# Fitting a minibinder to a tryptophan loop of adenylate kinase

A loop tryptophan, next to an arginine-rich helix, marked this site on adenylate kinase from Rhodobacterales. An 83-residue minibinder met it through its first and fourth helices. Every structure and binding effect described here was predicted by computer, and none was measured.

Target sequence: MRHETWSKKRSGCRIHIFGASGSGTSTLGRALAGALASQHFDSDDFYWMPTDPPFCERRPEAERLALMQAVFVPRSDWVLSGSLERWGLPLAPRVTVGIHLSLEPEIRRARLERREALRCACGRGWGQPFCQRCTAFLCWADRYEAGDRPGRNLQVDGDWARALACPVLLLDSSWPVTELVGTVLDRLDQMTALA

Starting binder: SKKEEKEINLEMYQKVGNEILKALQDPNANLDDLRKMLIELIKKFDTENAKKLIEIVEDPKIKTVDQLADAVFAFYIKERKKQ

The two are predicted to dock like this:
């Protein structure tokens, strides 16, 4: 018999997981959507035009919002991963739970480097210099806490969290994904009991 | 000597990192087996950083291959910044 974790008592959950690049927001998002029998969406699919190669052309902001509205936002249940910066502010009222993933900068950098080493088309392997494009991305990602670049940074994610009218969980992404999912499910049960 | 130790440590980090990357892709990977293999590998380098890395690999707070990877690669990142 399946657990009641996908049951009716957790319906109506619209969850947004945000944090620095490399903090595991999509990994948690996929796992949490599975546990809730919900669907996971990635903000990058709305931020970028679907080109080949990917990540080359930004979608205009109004088109991002229109597409999200057409695809999932009106549904009662969904899990969205990825920071929305300021362009996503009109979606804030729909979110029922926010999750801000934190991760020590050195661990975050290490996860990004191992991810690039595994998927980099140049095939250079671990310990070799990254290409100029990967190096620029890694340097950009390292500046999350400094707040001295536009777009995705700790202050902007903090402002987003304050704009949400719902509870926001601060979770440490160094924990195993299964424990993070369990923590979220327990917190959702607590919120349902209070409502 | 400092240059030699830096080159020895770099070789160590490359070999250790590649073994961890293989384990991350292997659905049958076992943490205890990986620990034993890494300790044997690291001991061959006989440097101060090799001793520190063994302590990290042995840390009983590490419960998964992903956590082991986090700890080892973060150590490498920290040491690289000192240079």
């Amino acid at each position: 018999m399946r657990h009641e974790t996908w049951s009716k008592k957790r319906s109506g959950c619209r969850i947004h997981i945000f944090g620095a690049s490399g903090s595991g927001t999509s990994t948690l998002g996929r796992a949490l959507a599975g546990a809730l029998a919900s669907q996971h969406f990635d903000s990058d699919d709305f931020y970028w035009m679907p080109t080949d190669p990917p990540f080359c052309e930004r979608r205009p902001e109004a088109e991002r919002l229109a597409l999200m509205q057409a695809v999932f936002v009106p549904r009662s249940d969904w899990v969205l991963s990825g920071s929305l910066e300021r362009w996503g502010l009109p979606l804030a009222p729909r979110v029922t739970v926010g999750i801000h993933l934190s991760l020590e900068p050195e661990i975050r950098r290490a996860r990004l480097e191992r991810r690039e080493a595994l998927r980099c088309a140049c095939g250079r392997g671990w310990g070799q210099p990254f290409c100029q494009r990967c190096t620029a991305f890694l340097c950009w990602a390292d500046r999350y806490e400094a707040g001295d670049r536009p777009g995705r940074n700790l202050q902007v994610d903090g402002d987003w969290a304050r704009a949400l009218a719902c509870p926001v969980l601060l979770l440490d992404s160094s924990w195993p994904v299964t424990e993070l999912v369990g923590t979220v499910l327990d917190r959702l049960d607590q919120m349902t009991a209070l409502a | 000597s400092k240059k030699e130790e830096k080159e020895i440590n770099l070789e160590m980090y490359q070999k250790v990192g590649n073994e961890i990357l293989k384990a991350l892709q292997d659905p049958n990977a076992n943490l205890d087996d990986l620990r034993k293999m890494l300790i044997e590998l690291i001991k061959k380098f006989d440097t101060e950083n090799a001793k520190k890395l063994i302590e990290i690999v042995e840390d009983p707070k590490i419960k998964t291959v992903d956590q082991l990877a986090d700890a080892v690669f973060a150590f490498y990142i920290k040491e690289r910044k000192k240079q």

Each candidate was made from the best design so far and compared with it. Edited residues always belong to the binder.

## The arginine helix and the tryptophan loop

The first candidate carried D70->A. In helix 4, D70 had rested against target I107 and formed salt bridges with R111 and R114. The variant's predicted grip on the target was far looser than before. No reliable bound arrangement emerged, probably because alanine left the arginines without their shared acidic partner.

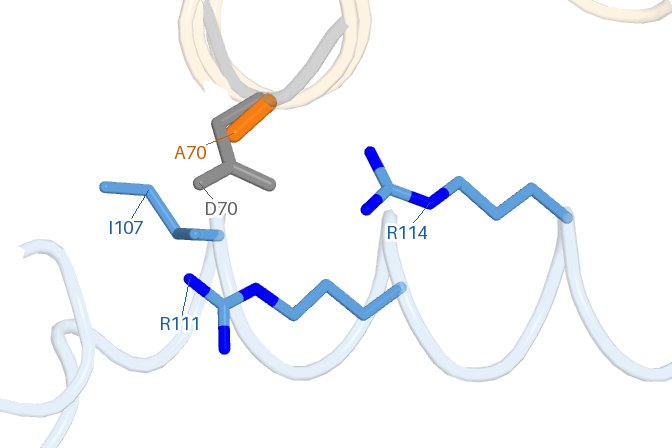
D70->A laid onto the earlier design's pose, with the old side chain gray, the new one orange, and target I107, R111 and R114 blue. Dashes in these pictures mark polar contacts in a single prediction; the text follows the consensus of the predictions, so the two can differ.

G17->P and N18->P changed neighbors in helix 1 that had each grazed target W126. This variant was predicted to bind much less strongly, and it could not be placed with confidence. Proline cannot donate a backbone hydrogen bond, so consecutive prolines may have broken the helix.

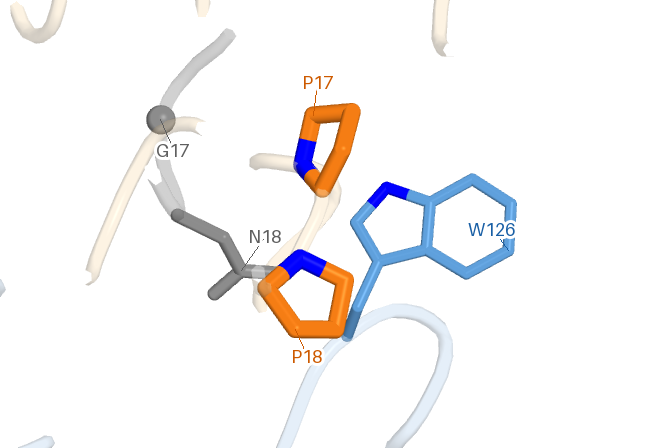
G17->P and N18->P beside target W126.

Next, N18->A alone replaced the asparagine at the edge of target W126. The edit left predicted binding about as it was, and the starting design stayed. Alanine touched the tryptophan just as lightly, suggesting that the amide had added little.

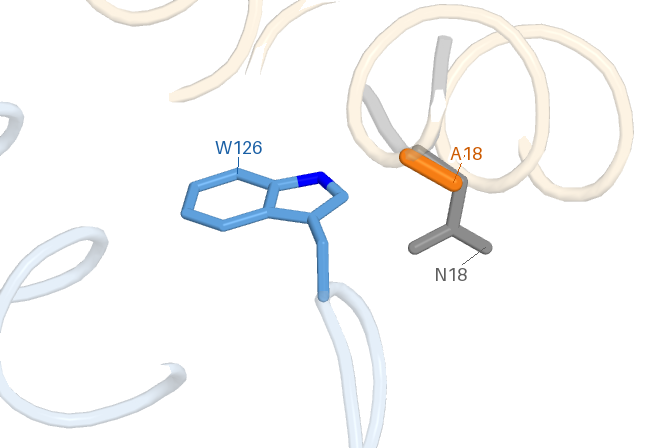
N18->A beside target W126.

Q14->M was paired with D70->F. Q14 had brushed target W126, G127 and Q128, while D70 had bridged R111 and R114. The binder bearing both was expected to stick far worse than the best design so far. Its position on the target was unresolved. Losing the acid had been enough to do this earlier, so the methionine's effect remained unknown.

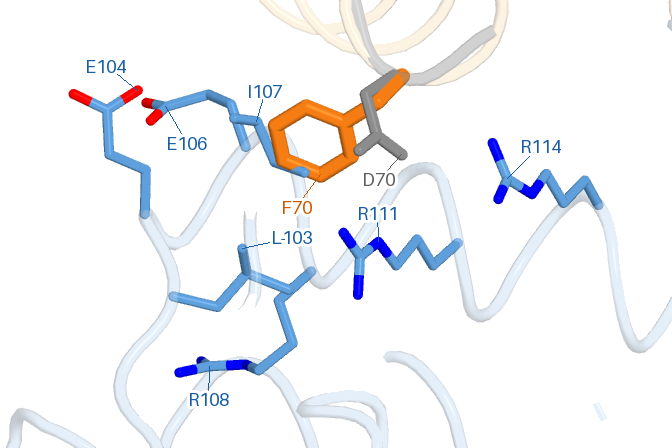
D70->F laid onto the earlier design's pose, near target I107, R111 and R114.

Y76->R replaced a helix 4 tyrosine that lay against target W126. The variant's computed grip was about the same as before, and the edit was not kept. Arginine also lay against the ring, as its flat, charged end often does. Binder Y13 and I77 gained contacts while L21 and D66 lost some, and these shifts may have cancelled.

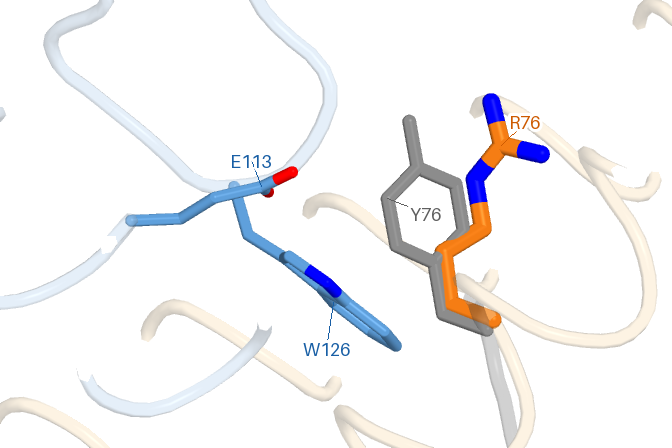
Y76->R with target E113 and W126.

Q14->V changed the glutamine that skimmed target W126, G127 and Q128. The variant was predicted to bind more strongly, and it became the best design so far. Valine settled against G127. Glycine leaves its backbone exposed, and a compact nonpolar group probably covered it better than a long, flexible amide.

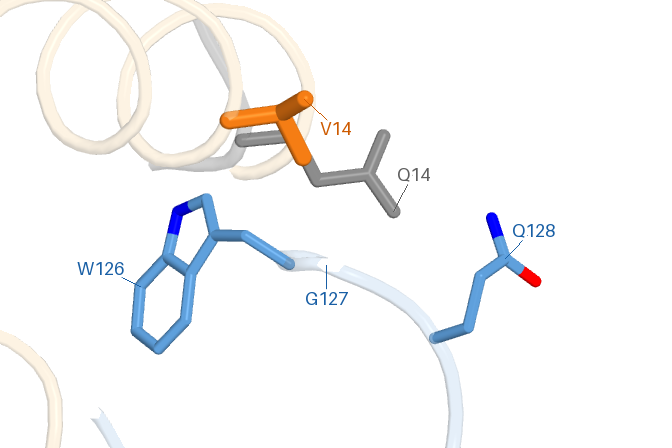
Q14->V facing target W126, G127 and Q128.

## Helix 4 and its neighbors in helix 1

D66->E and A74->V came together. D66 by now only grazed target R114, and A74 sat against E106 and I107. These helix 4 edits greatly strengthened predicted binding, and both were carried forward with V14. The longer E66 lay along target R111 and formed a salt bridge with it, while V74 met the same partners as alanine with more nonpolar surface. Binder A69 gained contact with target R114, and I77 with E113, although K81 lost its bridge to E106. Either edit, or both, could have supplied the gain.

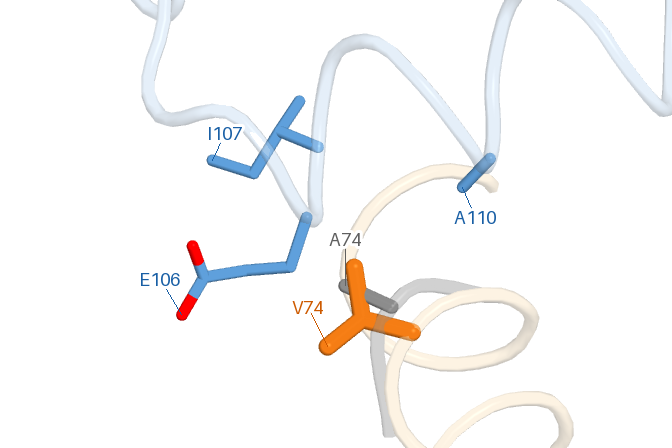
A74->V against target E106, I107 and A110.

L21->K changed a helix 1 leucine nestled among target R114, L118 and W126. The binder bearing it was expected to stick worse than the best design so far. Lysine kept only W126, and binder V14, N18 and Q25 lost contacts too. A positive charge probably sat poorly between a leucine and an arginine.

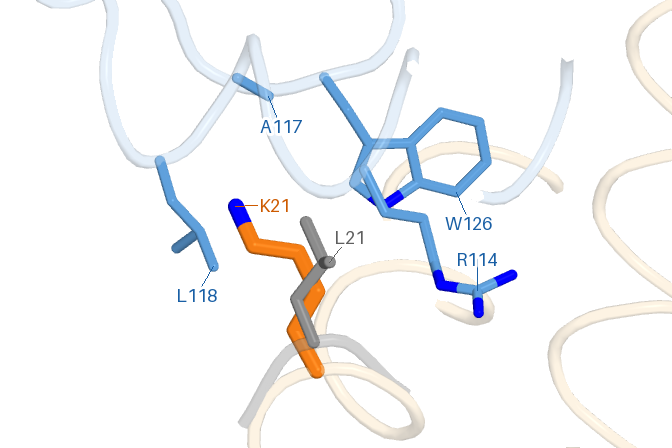
L21->K among target R114, A117, L118 and W126.

G17->A was combined with E66->D. The glycine had only skimmed target W126, and the glutamate had paired with R111. The variant's modelled grip was far looser. D66 fell short of R111 and merely brushed R114. A17 pressed against W126, while binder Y13 lost its backbone hydrogen bond to that residue and V14 and N18 lost their loop contacts. The added methyl may have pushed the loop away, but its effect could not be separated from the missing salt bridge.

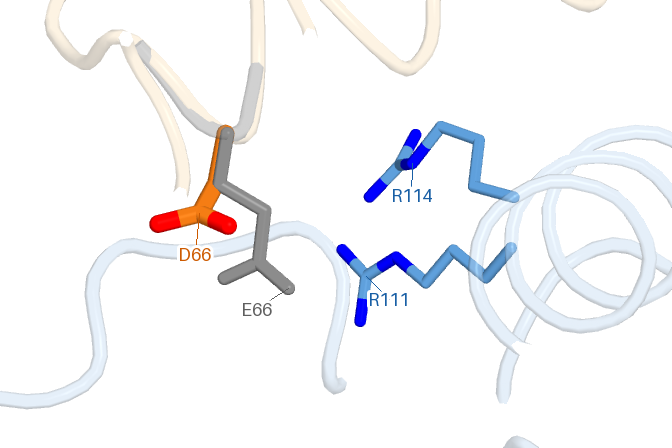
E66->D near target R111 and R114.

G17->D and R80->G altered the glycine beside target W126 and an arginine that bridged to E113 while lying near the like-charged R109. This variant was predicted to bind far less strongly, with no dependable placement on the target. Aspartate may have crowded the tryptophan, while glycine removed a salt bridge and could have loosened helix 4.

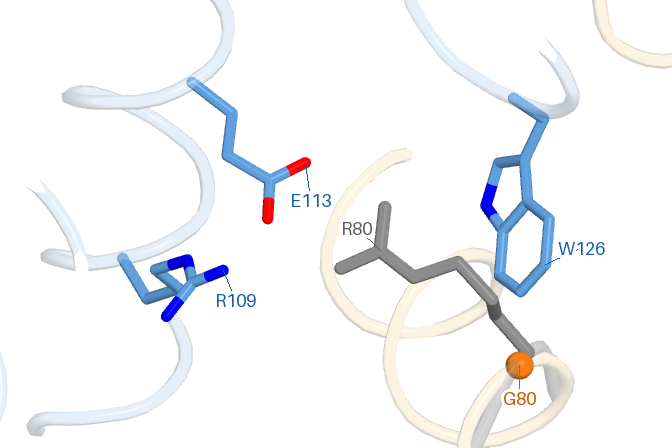
R80->G with target R109, E113 and W126.

## The loops on either side

Y13->N accompanied Q67->M. Y13 had made a backbone hydrogen bond to target W126, while Q67 had bonded to the backbone of S174 and leaned on P176. The pair left computed binding roughly unchanged and was not kept. N13 preserved the backbone bond, which evidently needed no tyrosine ring. M67 stayed against P176 without the S174 bond, suggesting that this bond was dispensable here.

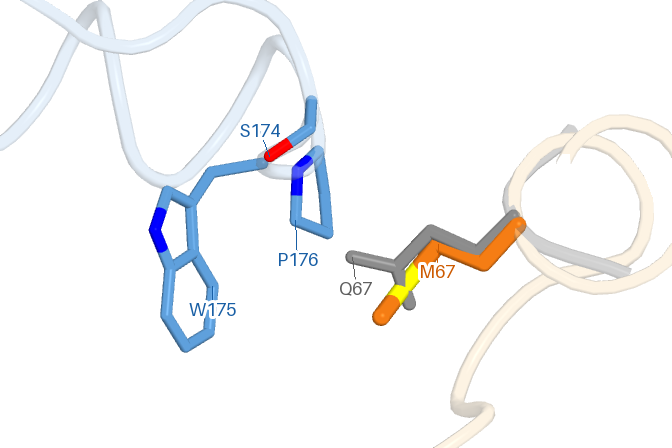
Q67->M beside target S174, W175 and P176.

N18->P and Y76->N replaced residues that both now rested on target W126. The binder bearing them was expected to stick far worse than the best design so far. N76 still reached the tryptophan, but P18 made no lasting contact, and binder V14 and L21 came away from the loop. Proline may have distorted helix 1, though the smaller side chain at 76 could also have contributed.

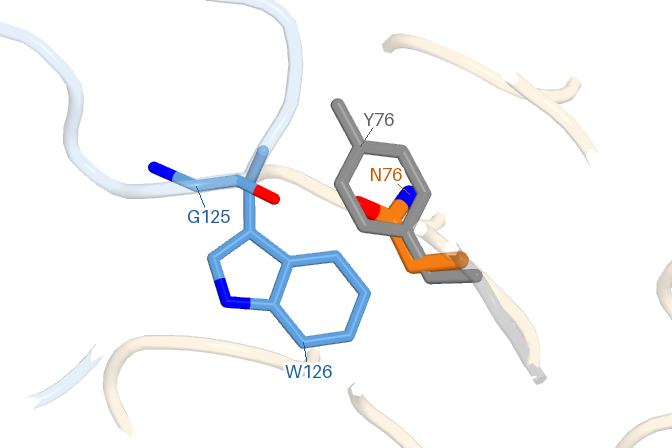
Y76->N beside target G125 and W126.

## Along R111 and R114

E66->F replaced the glutamate paired with target R111. The variant's predicted grip was far looser than before. Phenylalanine lay against R111 but could not form a salt bridge. Binder Q25 also lost target L118, T64 lost P176, and Q67 lost its bond to S174, so the bulky ring may have shifted the binder as well.

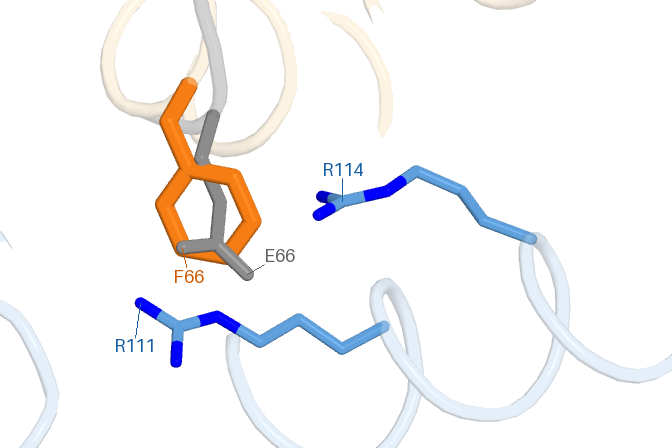
E66->F near target R111 and R114.

Y13->K was tried with F73->Y. Y13 had supplied the backbone bond to target W126, and F73 had touched both R114 and W126. This variant was predicted to bind less strongly. K13 kept the bond and added side-chain contact with W126, while Y73 also reached A110. However, binder V14, N18 and L21 all lost touch with the loop. Either new side chain might have displaced it.

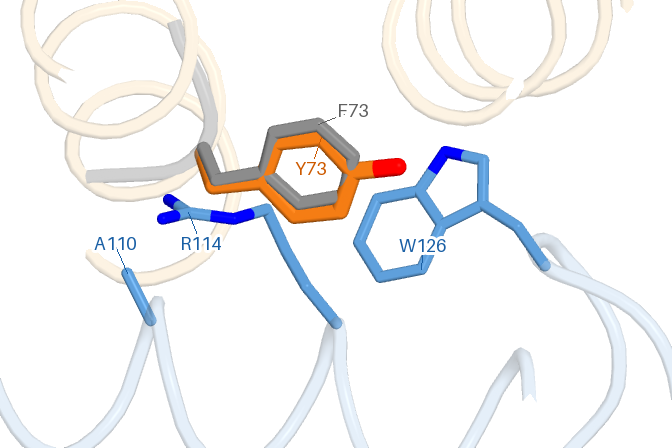
F73->Y among target A110, R114 and W126.

F73->L alone changed the ring lying against target R114 and W126. This helix 4 edit weakened predicted binding. Leucine kept both partners, but binder A69 lost contact with R114 and D70 lost its salt bridge to it. The flat phenyl ring may have helped hold that arginine where the acid could reach it.

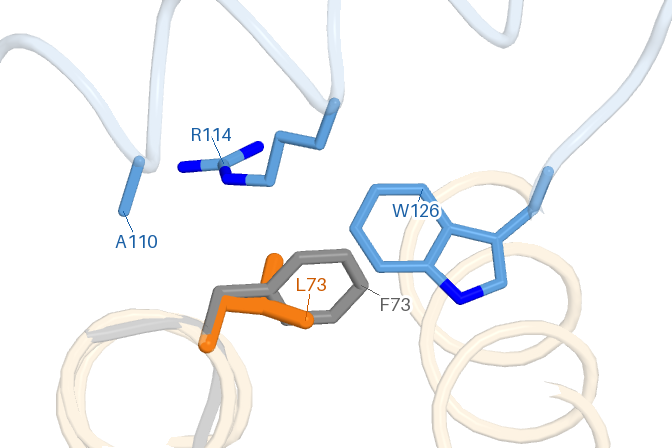
F73->L among target A110, R114 and W126.

Q25->K and E66->R replaced a glutamine resting on target L118 and the acidic partner of R111. The binder bearing them was expected to stick far worse than the best design so far. K25 only grazed L118. R66 formed hydrogen bonds to the backbone of target S173 and W175, but it put a positive charge against R111. Repulsion probably outweighed the new bonds, although the lysine may have shared in the loss.

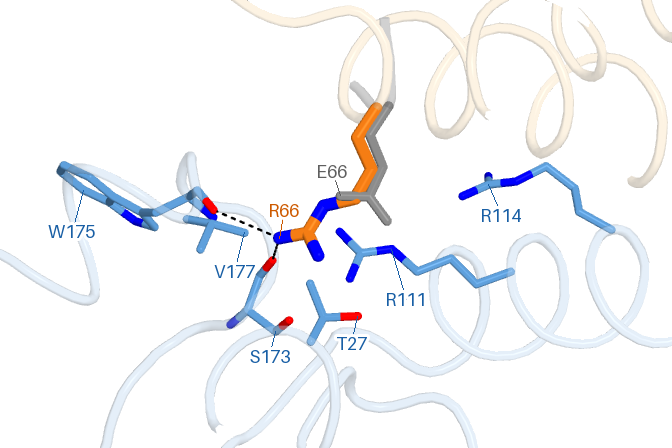
E66->R near target R111, R114, S173 and W175.

E66->A trimmed the side chain that bridged to target R111. The variant's computed grip was looser than before. Alanine lost R111 and only brushed R114, with no other contacts lost. This supported a role for the glutamate itself, and the milder drop than with phenylalanine suggested that bulk had carried an extra cost.

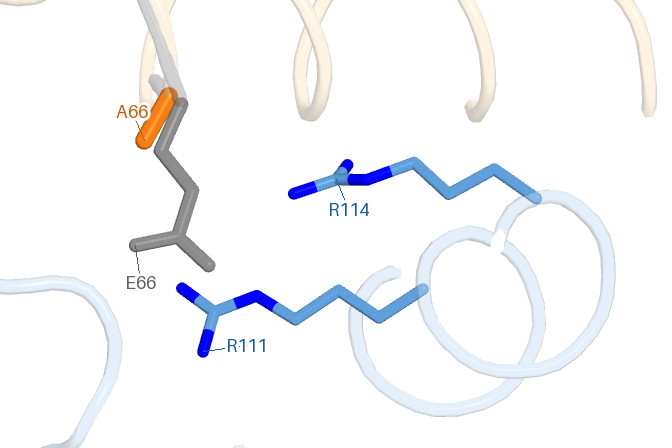
E66->A near target R111 and R114.

F73->M and I77->L altered residues a turn apart in helix 4. F73 had touched target R114 and W126, and I77 had covered R109, A110 and E113. The variant was predicted to bind much less strongly. M73 kept both partners, while L77 lost only E113. Such small changes in contact did not explain so large a drop.

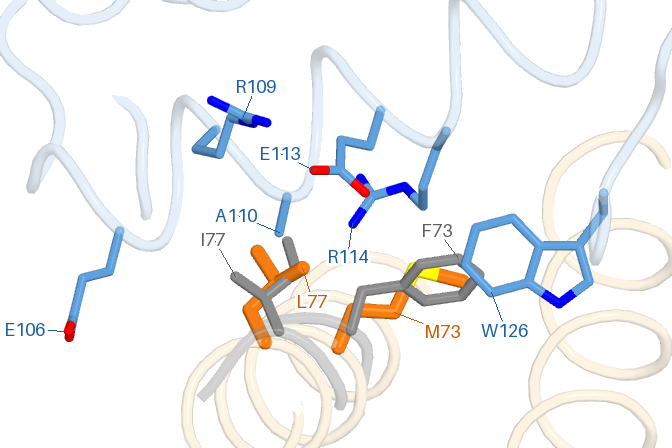
F73->M and I77->L with target R109, A110, E113, R114 and W126.

## The whole interface

The best design overall carried Q14->V, D66->E and A74->V. It was predicted to bind far better than the starting design, with a confidently modelled interface.

Final binder: SKKEEKEINLEMYVKVGNEILKALQDPNANLDDLRKMLIELIKKFDTENAKKLIEIVEDPKIKTVEQLADAVFVFYIKERKKQ

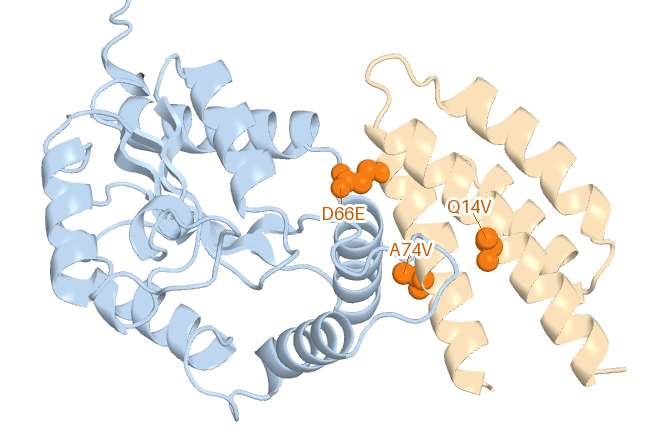
The final complex, with the target pale blue, the binder pale orange, and side chains that differ from the start as orange spheres.

The predictions favored acids facing the target's arginines: aspartate at binder position 70 for R111 and R114, and glutamate at 66, long enough to reach R111. Around target R114 and W126 they favored leucine at 21 and phenylalanine at 73, with valine at 14 against G127. V74 and I77 covered the target helix from E106 to E113, and R80 paired with E113, though none was tested alone. Positions 13, 18, 67 and 76 each tolerated a substitution.

The changes to avoid, by these predictions, were removing either acid, putting a bulky ring or positive charge at 66, placing lysine at 21, and replacing the phenyl ring at 73. Every candidate with proline in helix 1 or a side chain at 17 also fared much worse, although always with more than one edit, so an unbroken helix with glycine beside W126 remained the safer choice.